Designing a minibinder against a bacterial TNase-like protein

A tyrosine projects from a helix of the target, a bacterial TNase-like domain-containing protein, with an arginine and a leucine about a turn further along. This helix, a second helix and the loop that follows it make up most of the site for a 70-residue minibinder. Every structure here, and every gain, loss or tie, is a computational estimate rather than a measurement.

Target sequence: MYEYKAKVMRWIDGDTLLVEVDLGFYVKKEEKVRLARINAPELTADVPYQLRLAKSARAKAKKFCPEGSLVALQTQKERRDRYARYLAEVIHEGKNLSDYLLEIGAAKPWK

Starting binder: GLSEREALKIAIAADLAPVIKKKYSGIKDEEELFKLLEKEVKENLGNYFDKEEIEKIIKYAKAFLKKLLQ

Modelled complex:
């Protein structure tokens, strides 16, 4: 398990965010992170009620963990999905974002 | 006023009703459309809302759909 400090740059959807990872020595790298263990509704949905649910999930994630927030990323070596996103647990102010989004109904479990 | 959660359920129901009408435009029987609406809500929203909330979404969506069929 690897742990990194990062800054939230942008919420792409309710389970995907762009972060700036602090690699030390004044080196920073932007990475796309996928929240582990959950699936949020897709912002690419063509159906209006599904799109509304997706926008609500992203808004709730952003409200809890706004752009600019400092987070801890906990990932396993070489855990990328098919879209070249790092699969990670994201910790904000001691709270795991995946657990939070499940608790409030913004996301569903996903292995 | 209304909580954000309650407002979301109402908004989803309002969005859902036209989708059901359009998707099943060949079906004229209101009760058959209601059954299809219930199936759609349970299958697609059941993991995001608890059982009580799902029943409310169904109730709101049926009311919106009935108005659209007039």
């Amino acid at each position: 398990m690897y742990e990194y400090k990062a800054k939230v740059m942008r919420w792409i959807d309710g389970d995907t965010l762009l972060v700036e990872v602090d690699l030390g020595f004044y080196v920073k790298k932007e990475e796309k992170v996928r929240l582990a263990r959950i699936n949020a509704p897709e912002l690419t949905a063509d159906v209006p009620y599904q799109l509304r649910l997706a926008k609500s999930a992203r808004a709730k994630a952003k409200k809890f963990c706004p752009e600019g927030s400092l987070v801890a990323l906990q990932t396993q070596k070489e855990r990328r999905d098919r879209y070249a996103r790092y699969l990670a647990e994201v910790i904000h102010e001691g709270k795991n974002l995946s657990d939070y989004l499940l608790e409030i109904g913004a996301a569903k479990p996903w292995k | 006023g209304l909580s954000e959660r309650e407002a979301l359920k109402i908004a989803i129901a309002a969005d859902l009703a036209p989708v059901i009408k359009k998707k099943y435009s060949g079906i004229k029987d209101e009760e058959e459309l209601f059954k299809l609406l219930e199936k759609e809500v349970k299958e697609n929203l059941g993991n995001y809302f608890d059982k009580e909330e799902i029943e409310k979404i169904i109730k709101y969506a049926k009311a919106f759909l009935k108005k659209l069929l007039q």

At the start, binder helix 1 lays L8, A11, I12, D15, L16 and V19 along the target stretch from V47 to S56, which includes that tyrosine, Y49, and its neighbours R52 and L53. Binder helix 2 meets target Y49 through E40 and L45, and reaches the target loop around K108 through N47 and Y48. Each design is made from, and compared with, the current lead, meaning the best design so far.

1. The effect of D15M on predicted target engagement is a large reduction relative to the starting design. Binder D15, in helix 1, rests against target P48, Y49 and R52 and forms a salt bridge with the arginine. With methionine, the binder cannot be placed confidently on the target. Losing the charge pair is a plausible cause, and D15 stays.

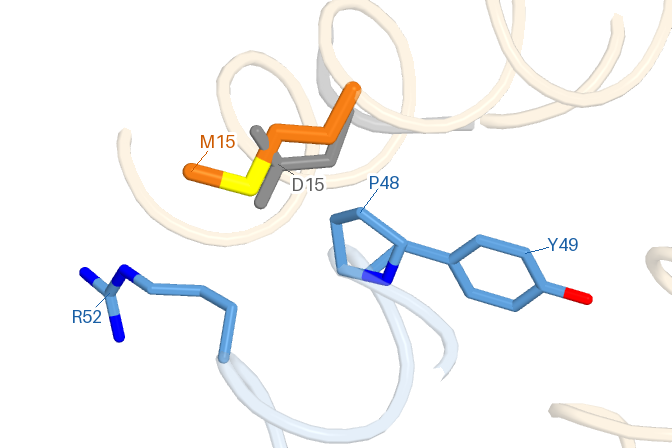
D15M beside target P48, Y49 and R52, with the old side chain gray, the new one orange and target residues blue. Each close-up shows one of several predicted models, with close polar atoms joined by dashes; the description keeps to bonds found in a majority of the models.

2. Judged against the current lead, the A11G design has a firmer predicted hold. Binder A11, in helix 1, touches target R52, whereas glycine makes a backbone hydrogen bond to it. Binder D15 loses its packing with R52 but keeps the salt bridge. Removing the methyl group may let the arginine approach the helix backbone. G11 is carried forward.

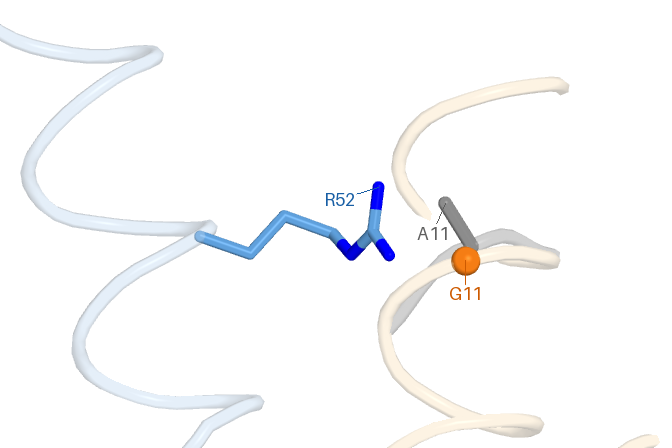
A11G beside target R52.

3. Carrying I12L and K42R, the design is predicted to bind more strongly than the current lead. In helix 1, leucine keeps isoleucine's contacts with target Y49 and L53 and adds R52, while binder N44 now meets target Y49. Binder position 42, in helix 2, has no consistent target contact with either side chain. The contacts point toward leucine's shape, but neither mutation is tested alone. Both are kept.

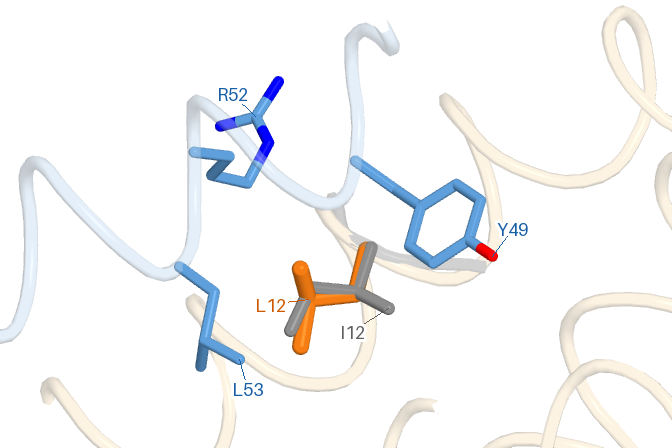
I12L among target Y49, R52 and L53.

4. With F49Y, computed engagement falls far below that of the current lead. This binder loop residue leaves target L53 to lie against target G105 and hydrogen bond to its backbone. Helix 1 contacts also shift: binder E4 gains target Y100 and I104, binder R5 moves its hydrogen bond from the backbone of target I104 to that of L102, and binder L8 loses target S56. The new polar contacts may not repay the lost nonpolar cover on L53. The lead keeps F49.

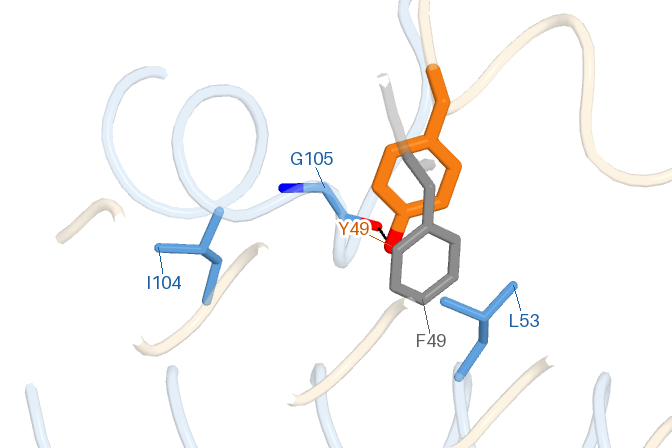
Binder F49Y near target L53, I104 and G105.

5. The modelled hold of the L36F design is neither firmer nor looser than the current lead's. Neither side chain at this helix 2 position engages the target consistently, which fits the neutral result. The mutation is not kept.

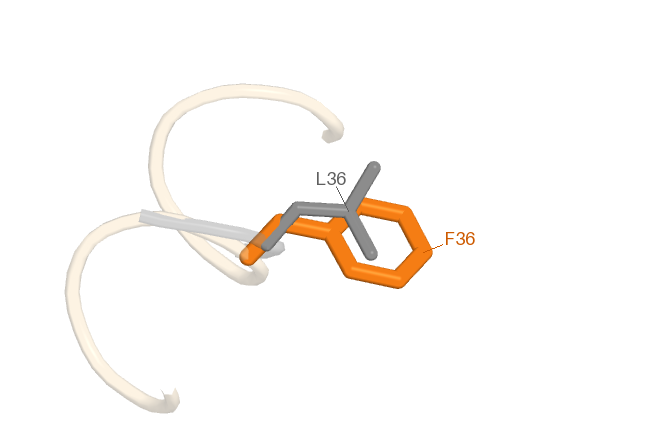
L36F, with no target residue close enough to draw.

6. With L16F and D29S, the design is expected to be a weaker binder than the current lead. In helix 1, phenylalanine meets target Y49 as leucine does, while binder loop position 29 makes no lasting target contact. Binder V19 loses target V47, and binder E40 loses its hydrogen bond to target Y49. The larger ring may disturb its neighbours, but an effect of D29S cannot be excluded. Both are set aside.

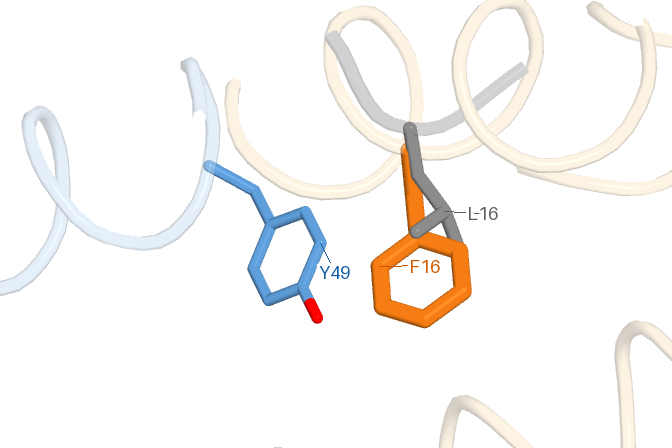
L16F beside target Y49.

7. N47P improves predicted engagement relative to the current lead. Both asparagine and proline at this helix 2 position lean on target K108, so the contacts do not explain the gain. Proline restricts the backbone and might steady the end of the helix in a useful shape. P47 joins the lead.

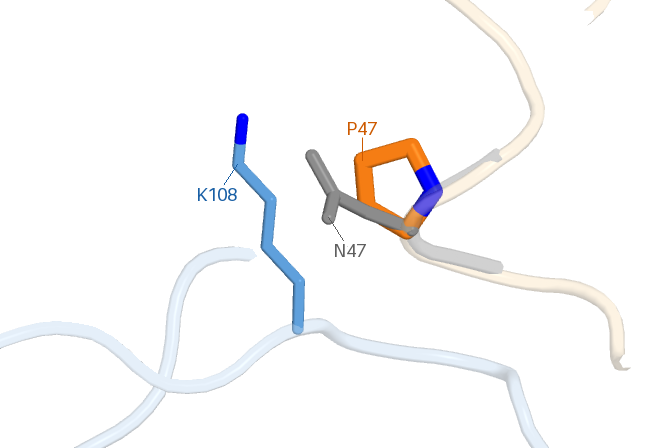
N47P beside target K108.

8. Set against the current lead, the design with L16F, L45M and F49Y has a firmer computed hold. Binder F16 still touches target Y49, and M45, in helix 2, extends its reach from that tyrosine to target L53 as well. Binder Y49 again trades target L53 for G105. Binder E4 moves its salt bridge from target K63 to K60 and gains Y100 and I104. Methionine may supply the cover on L53 that F49Y removes, which would help explain the contrast with design 4, although F16 and P47 also differ. No single mutation earns the credit, and all three are carried forward.

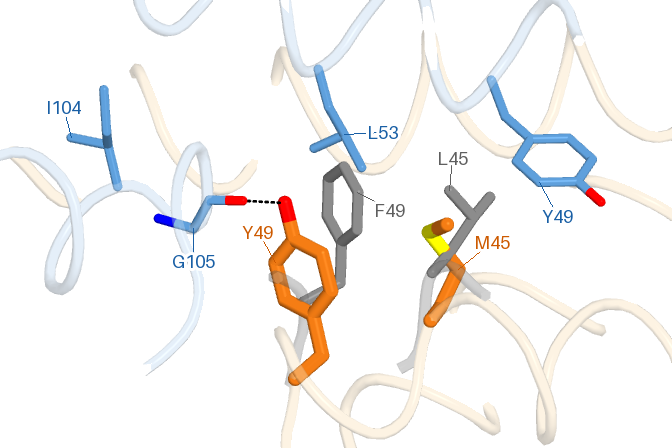
Binder L45M and F49Y with target Y49, L53, I104 and G105.

9. Carrying Y48L, the design is predicted to bind far more weakly than the current lead. Binder Y48, in helix 2, spans target P41, L53, A106, A107 and K108. Leucine misses P41 and A106, and binder M45 loses target L53. This broad patch appears to need the reach of the aromatic side chain, so Y48 stays.

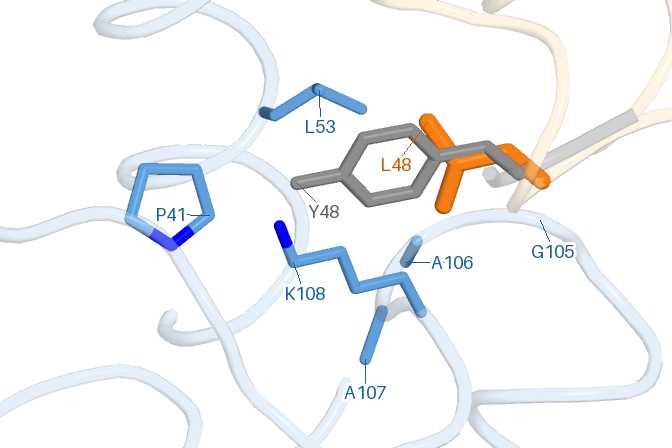
Y48L among target P41, L53 and the loop from G105 to K108.

10. The effect of D15N is a large drop in computed engagement from the current lead. Asparagine still touches target R52 but loses the salt bridge and the contacts with target P48 and Y49. Binder L8 and L12 shed contacts too. Because asparagine is nearly the size of aspartate, the result suggests that the negative charge matters. D15 is retained.

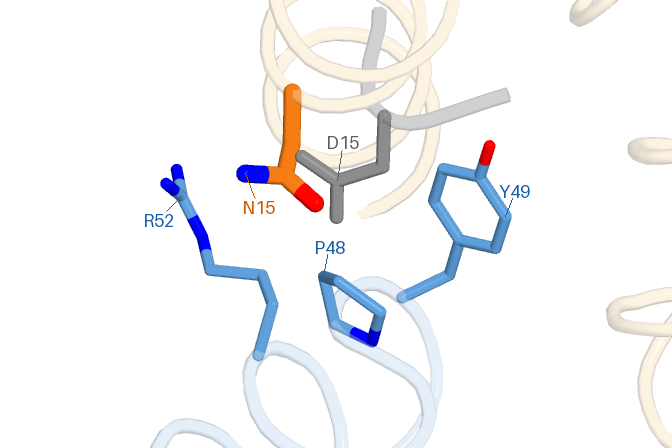
D15N beside target P48, Y49 and R52.

11. Compared with the current lead, the design with L8A and N44L has a much looser predicted hold. In the lead, binder L8 in helix 1 nestles against target R52, S56 and A106, and binder N44 in helix 2 touches and hydrogen bonds to target Y49. The mutated binder has no reliable placement. Lost nonpolar bulk, a lost polar partner or both could be responsible, and neither mutation is kept.

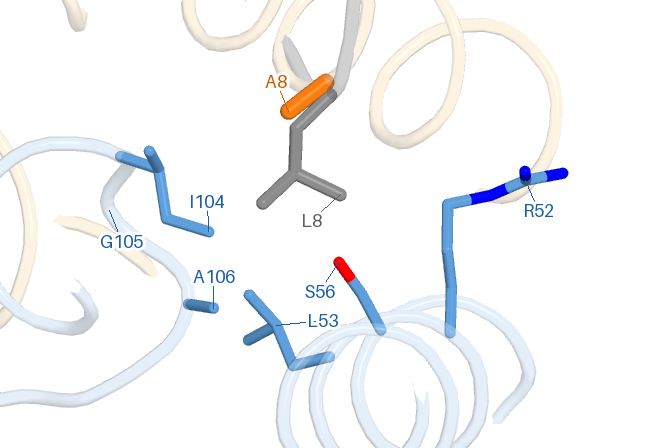
L8A, laid onto the earlier design's pose, near target R52, S56 and A106.

12. With L8Y and E40W, the design is expected to bind much more weakly than the current lead. Binder Y8 hydrogen bonds to target S56 and reaches K60, I104 and G105, but binder positions 8, 11 and 12 all lose contacts with target R52. In helix 2, W40 touches target Y49 without glutamate's hydrogen bond. The added bulk may push helix 1 out of place, though the two mutations cannot be separated. Both are dropped.

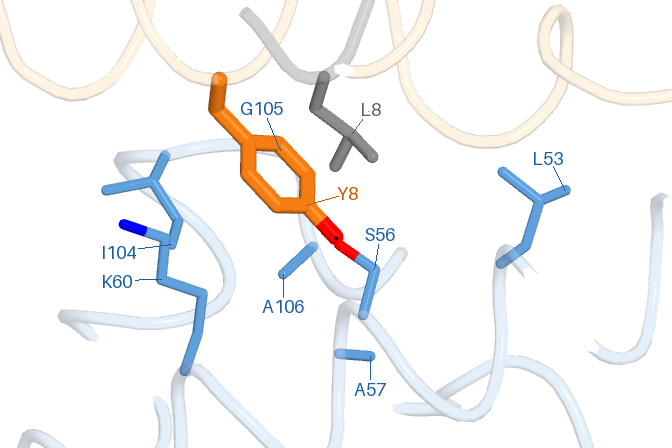
L8Y near target S56, K60, I104, G105 and A106.

13. Together, L12M and V19E greatly reduce modelled engagement relative to the current lead. Both lie in helix 1: M12 keeps target Y49 and L53 but loses R52, while E19 keeps target P48 but loses Y49. Binder L8, E40 and Y48 also give up contacts. Either a poorer fit at position 12 or a charge beside the target's proline and tyrosine rings could contribute. The lead is unchanged.

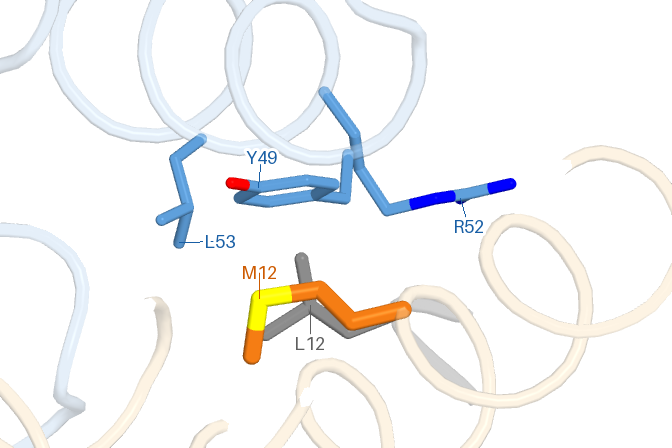
L12M among target Y49, R52 and L53.

14. Tried on the current lead, L36F leaves the predicted hold about the same. This helix 2 position still has no regular target partner. Binder E40 loses its contacts with target Y49 at no evident cost, which suggests that they are dispensable here and cautions against blaming earlier losses on them. L36 remains.

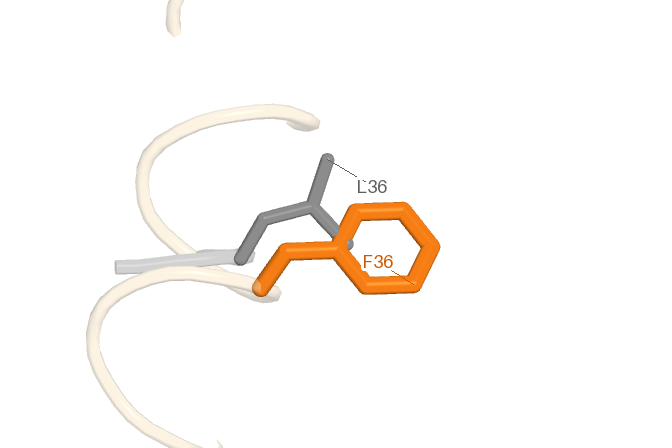
L36F, with no target residue near enough to be shown.

15. Carrying G46T, the design is predicted to bind about as well as the current lead. Neither residue at this helix 2 position stays in contact with the target. Binder M45 loses target L53, so that contact alone is unlikely to account for the outcome of design 8. The mutation is not adopted.

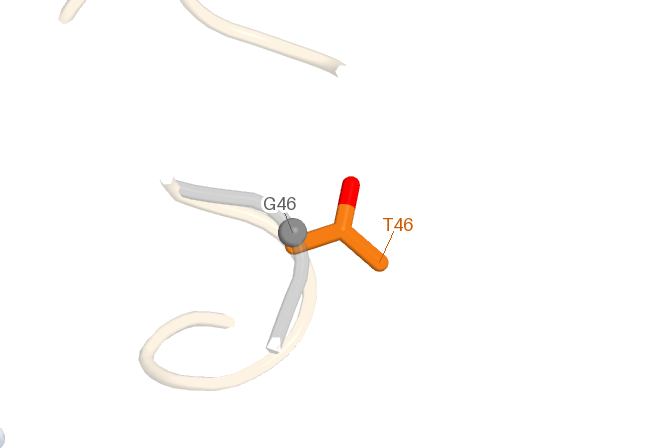
G46T, with no target residue within drawing range.

16. Binder mutation Y49R lowers computed engagement relative to the current lead. The loop tyrosine lies against target G105 and hydrogen bonds to its backbone. Arginine bonds to the backbone of target I104 instead and loses the packing. In this background, a flat ring seems to suit the target loop better than a flexible, charged chain. The tyrosine stays.

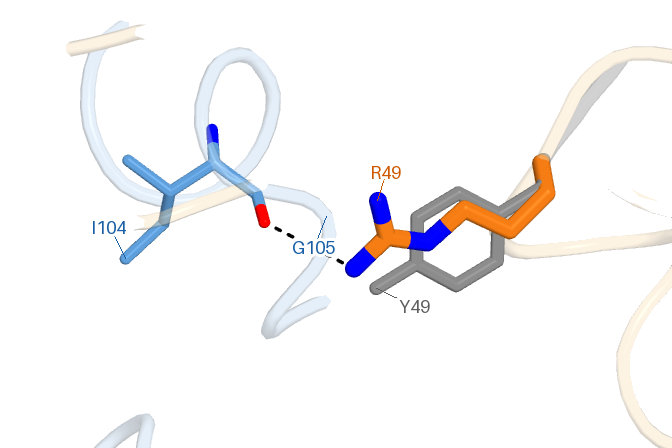
Binder Y49R beside target I104 and G105.

17. Judged against the current lead, the D15E design has a looser modelled hold. Glutamate preserves the salt bridge to target R52 and the contacts with P48 and Y49, while binder L8 shifts from target S56 to L53. The loss is smaller than with methionine or asparagine, suggesting that charge matters most and that aspartate's shorter reach fits best. D15 stays.

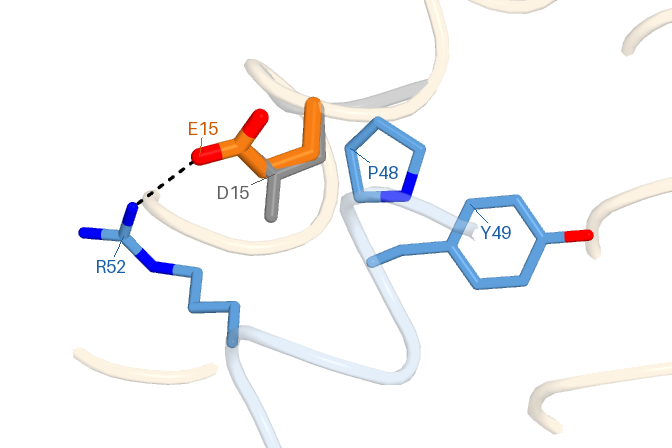
D15E beside target P48, Y49 and R52.

18. With binder mutations P47N and Y49F, the design is expected to bind more weakly than the current lead. Both restore starting residues. N47 still touches target K108, F49 returns from target G105 to L53, and binder E4 and R5 lose contacts with target Y100, L102 and I104. Design 7 suggests that removing proline contributes, so the tyrosine's share is uncertain. Neither reversal is kept.

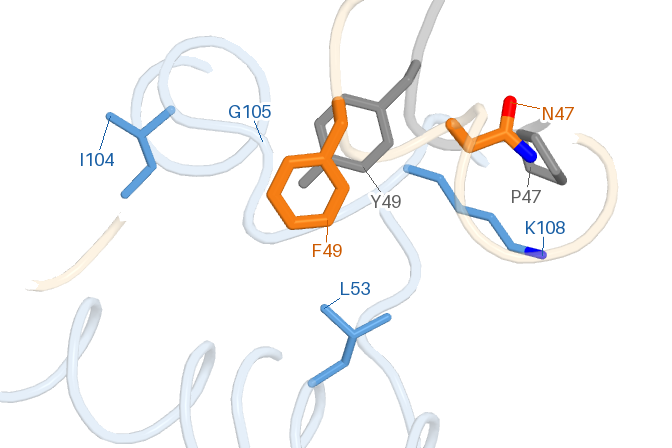
Binder P47N and Y49F with target L53, I104, G105 and K108.

19. The effect of E40Y on predicted engagement is a reduction relative to the current lead. Like glutamate, tyrosine at this helix 2 position touches and hydrogen bonds to target Y49, but binder V19 loses that target residue and binder M45 loses target L53. A large ring may crowd this spot, which would also fit the tryptophan in design 12. E40 is retained.

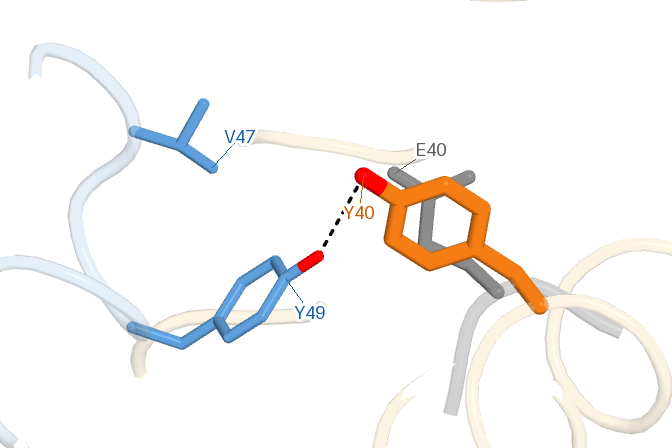
E40Y near target V47 and Y49.

The best design overall is design 8, which carries A11G, I12L, L16F, K42R, L45M, N47P and F49Y. It is predicted to bind far better than the starting design, and its interface is modelled with confidence.

Final binder: GLSEREALKIGLAADFAPVIKKKYSGIKDEEELFKLLEKEVRENMGPYYDKEEIEKIIKYAKAFLKKLLQ

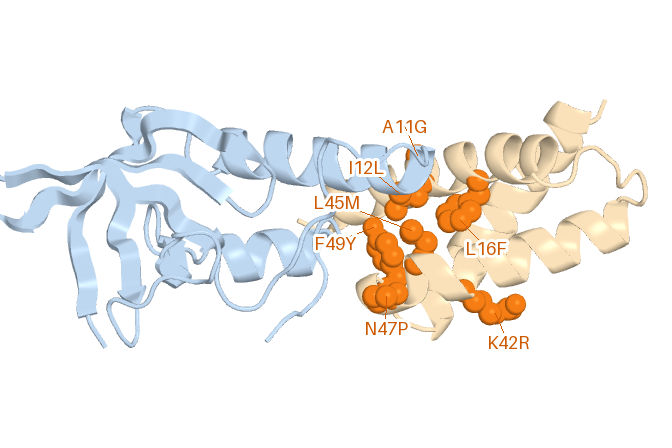
The whole final complex, with the target pale blue, the binder pale orange and side chains that differ from the start as orange spheres.

The predictions favor a binder that fits closely around target R52. That means aspartate at binder position 15 for the salt bridge, glycine at 11 for a backbone hydrogen bond, and leucines at 8 and 12, although the leucines are tested only in paired mutations. Target Y49 is enclosed by nonpolar binder side chains at 12, 16, 19 and 45, with binder E40 and N44 as polar partners.

Along the target loop from G105 to K108, the predictions favor proline at binder position 47 and tyrosine at 48. Tyrosine at binder position 49 depends on context, being favored here only in company with F16, M45 and P47. Binder E4 and R5 add polar contacts around target K60 and the helix bearing Y100, while the mutations tried at binder positions 36 and 46 make little difference.

The binder changes to avoid, by these predictions, are a neutral or longer side chain at 15, leucine at 48, arginine at 49 and a large aromatic at 40. With less certainty about the individual mutations, the same goes for shrinking or enlarging L8, replacing N44 with leucine, and placing methionine at 12 or glutamate at 19.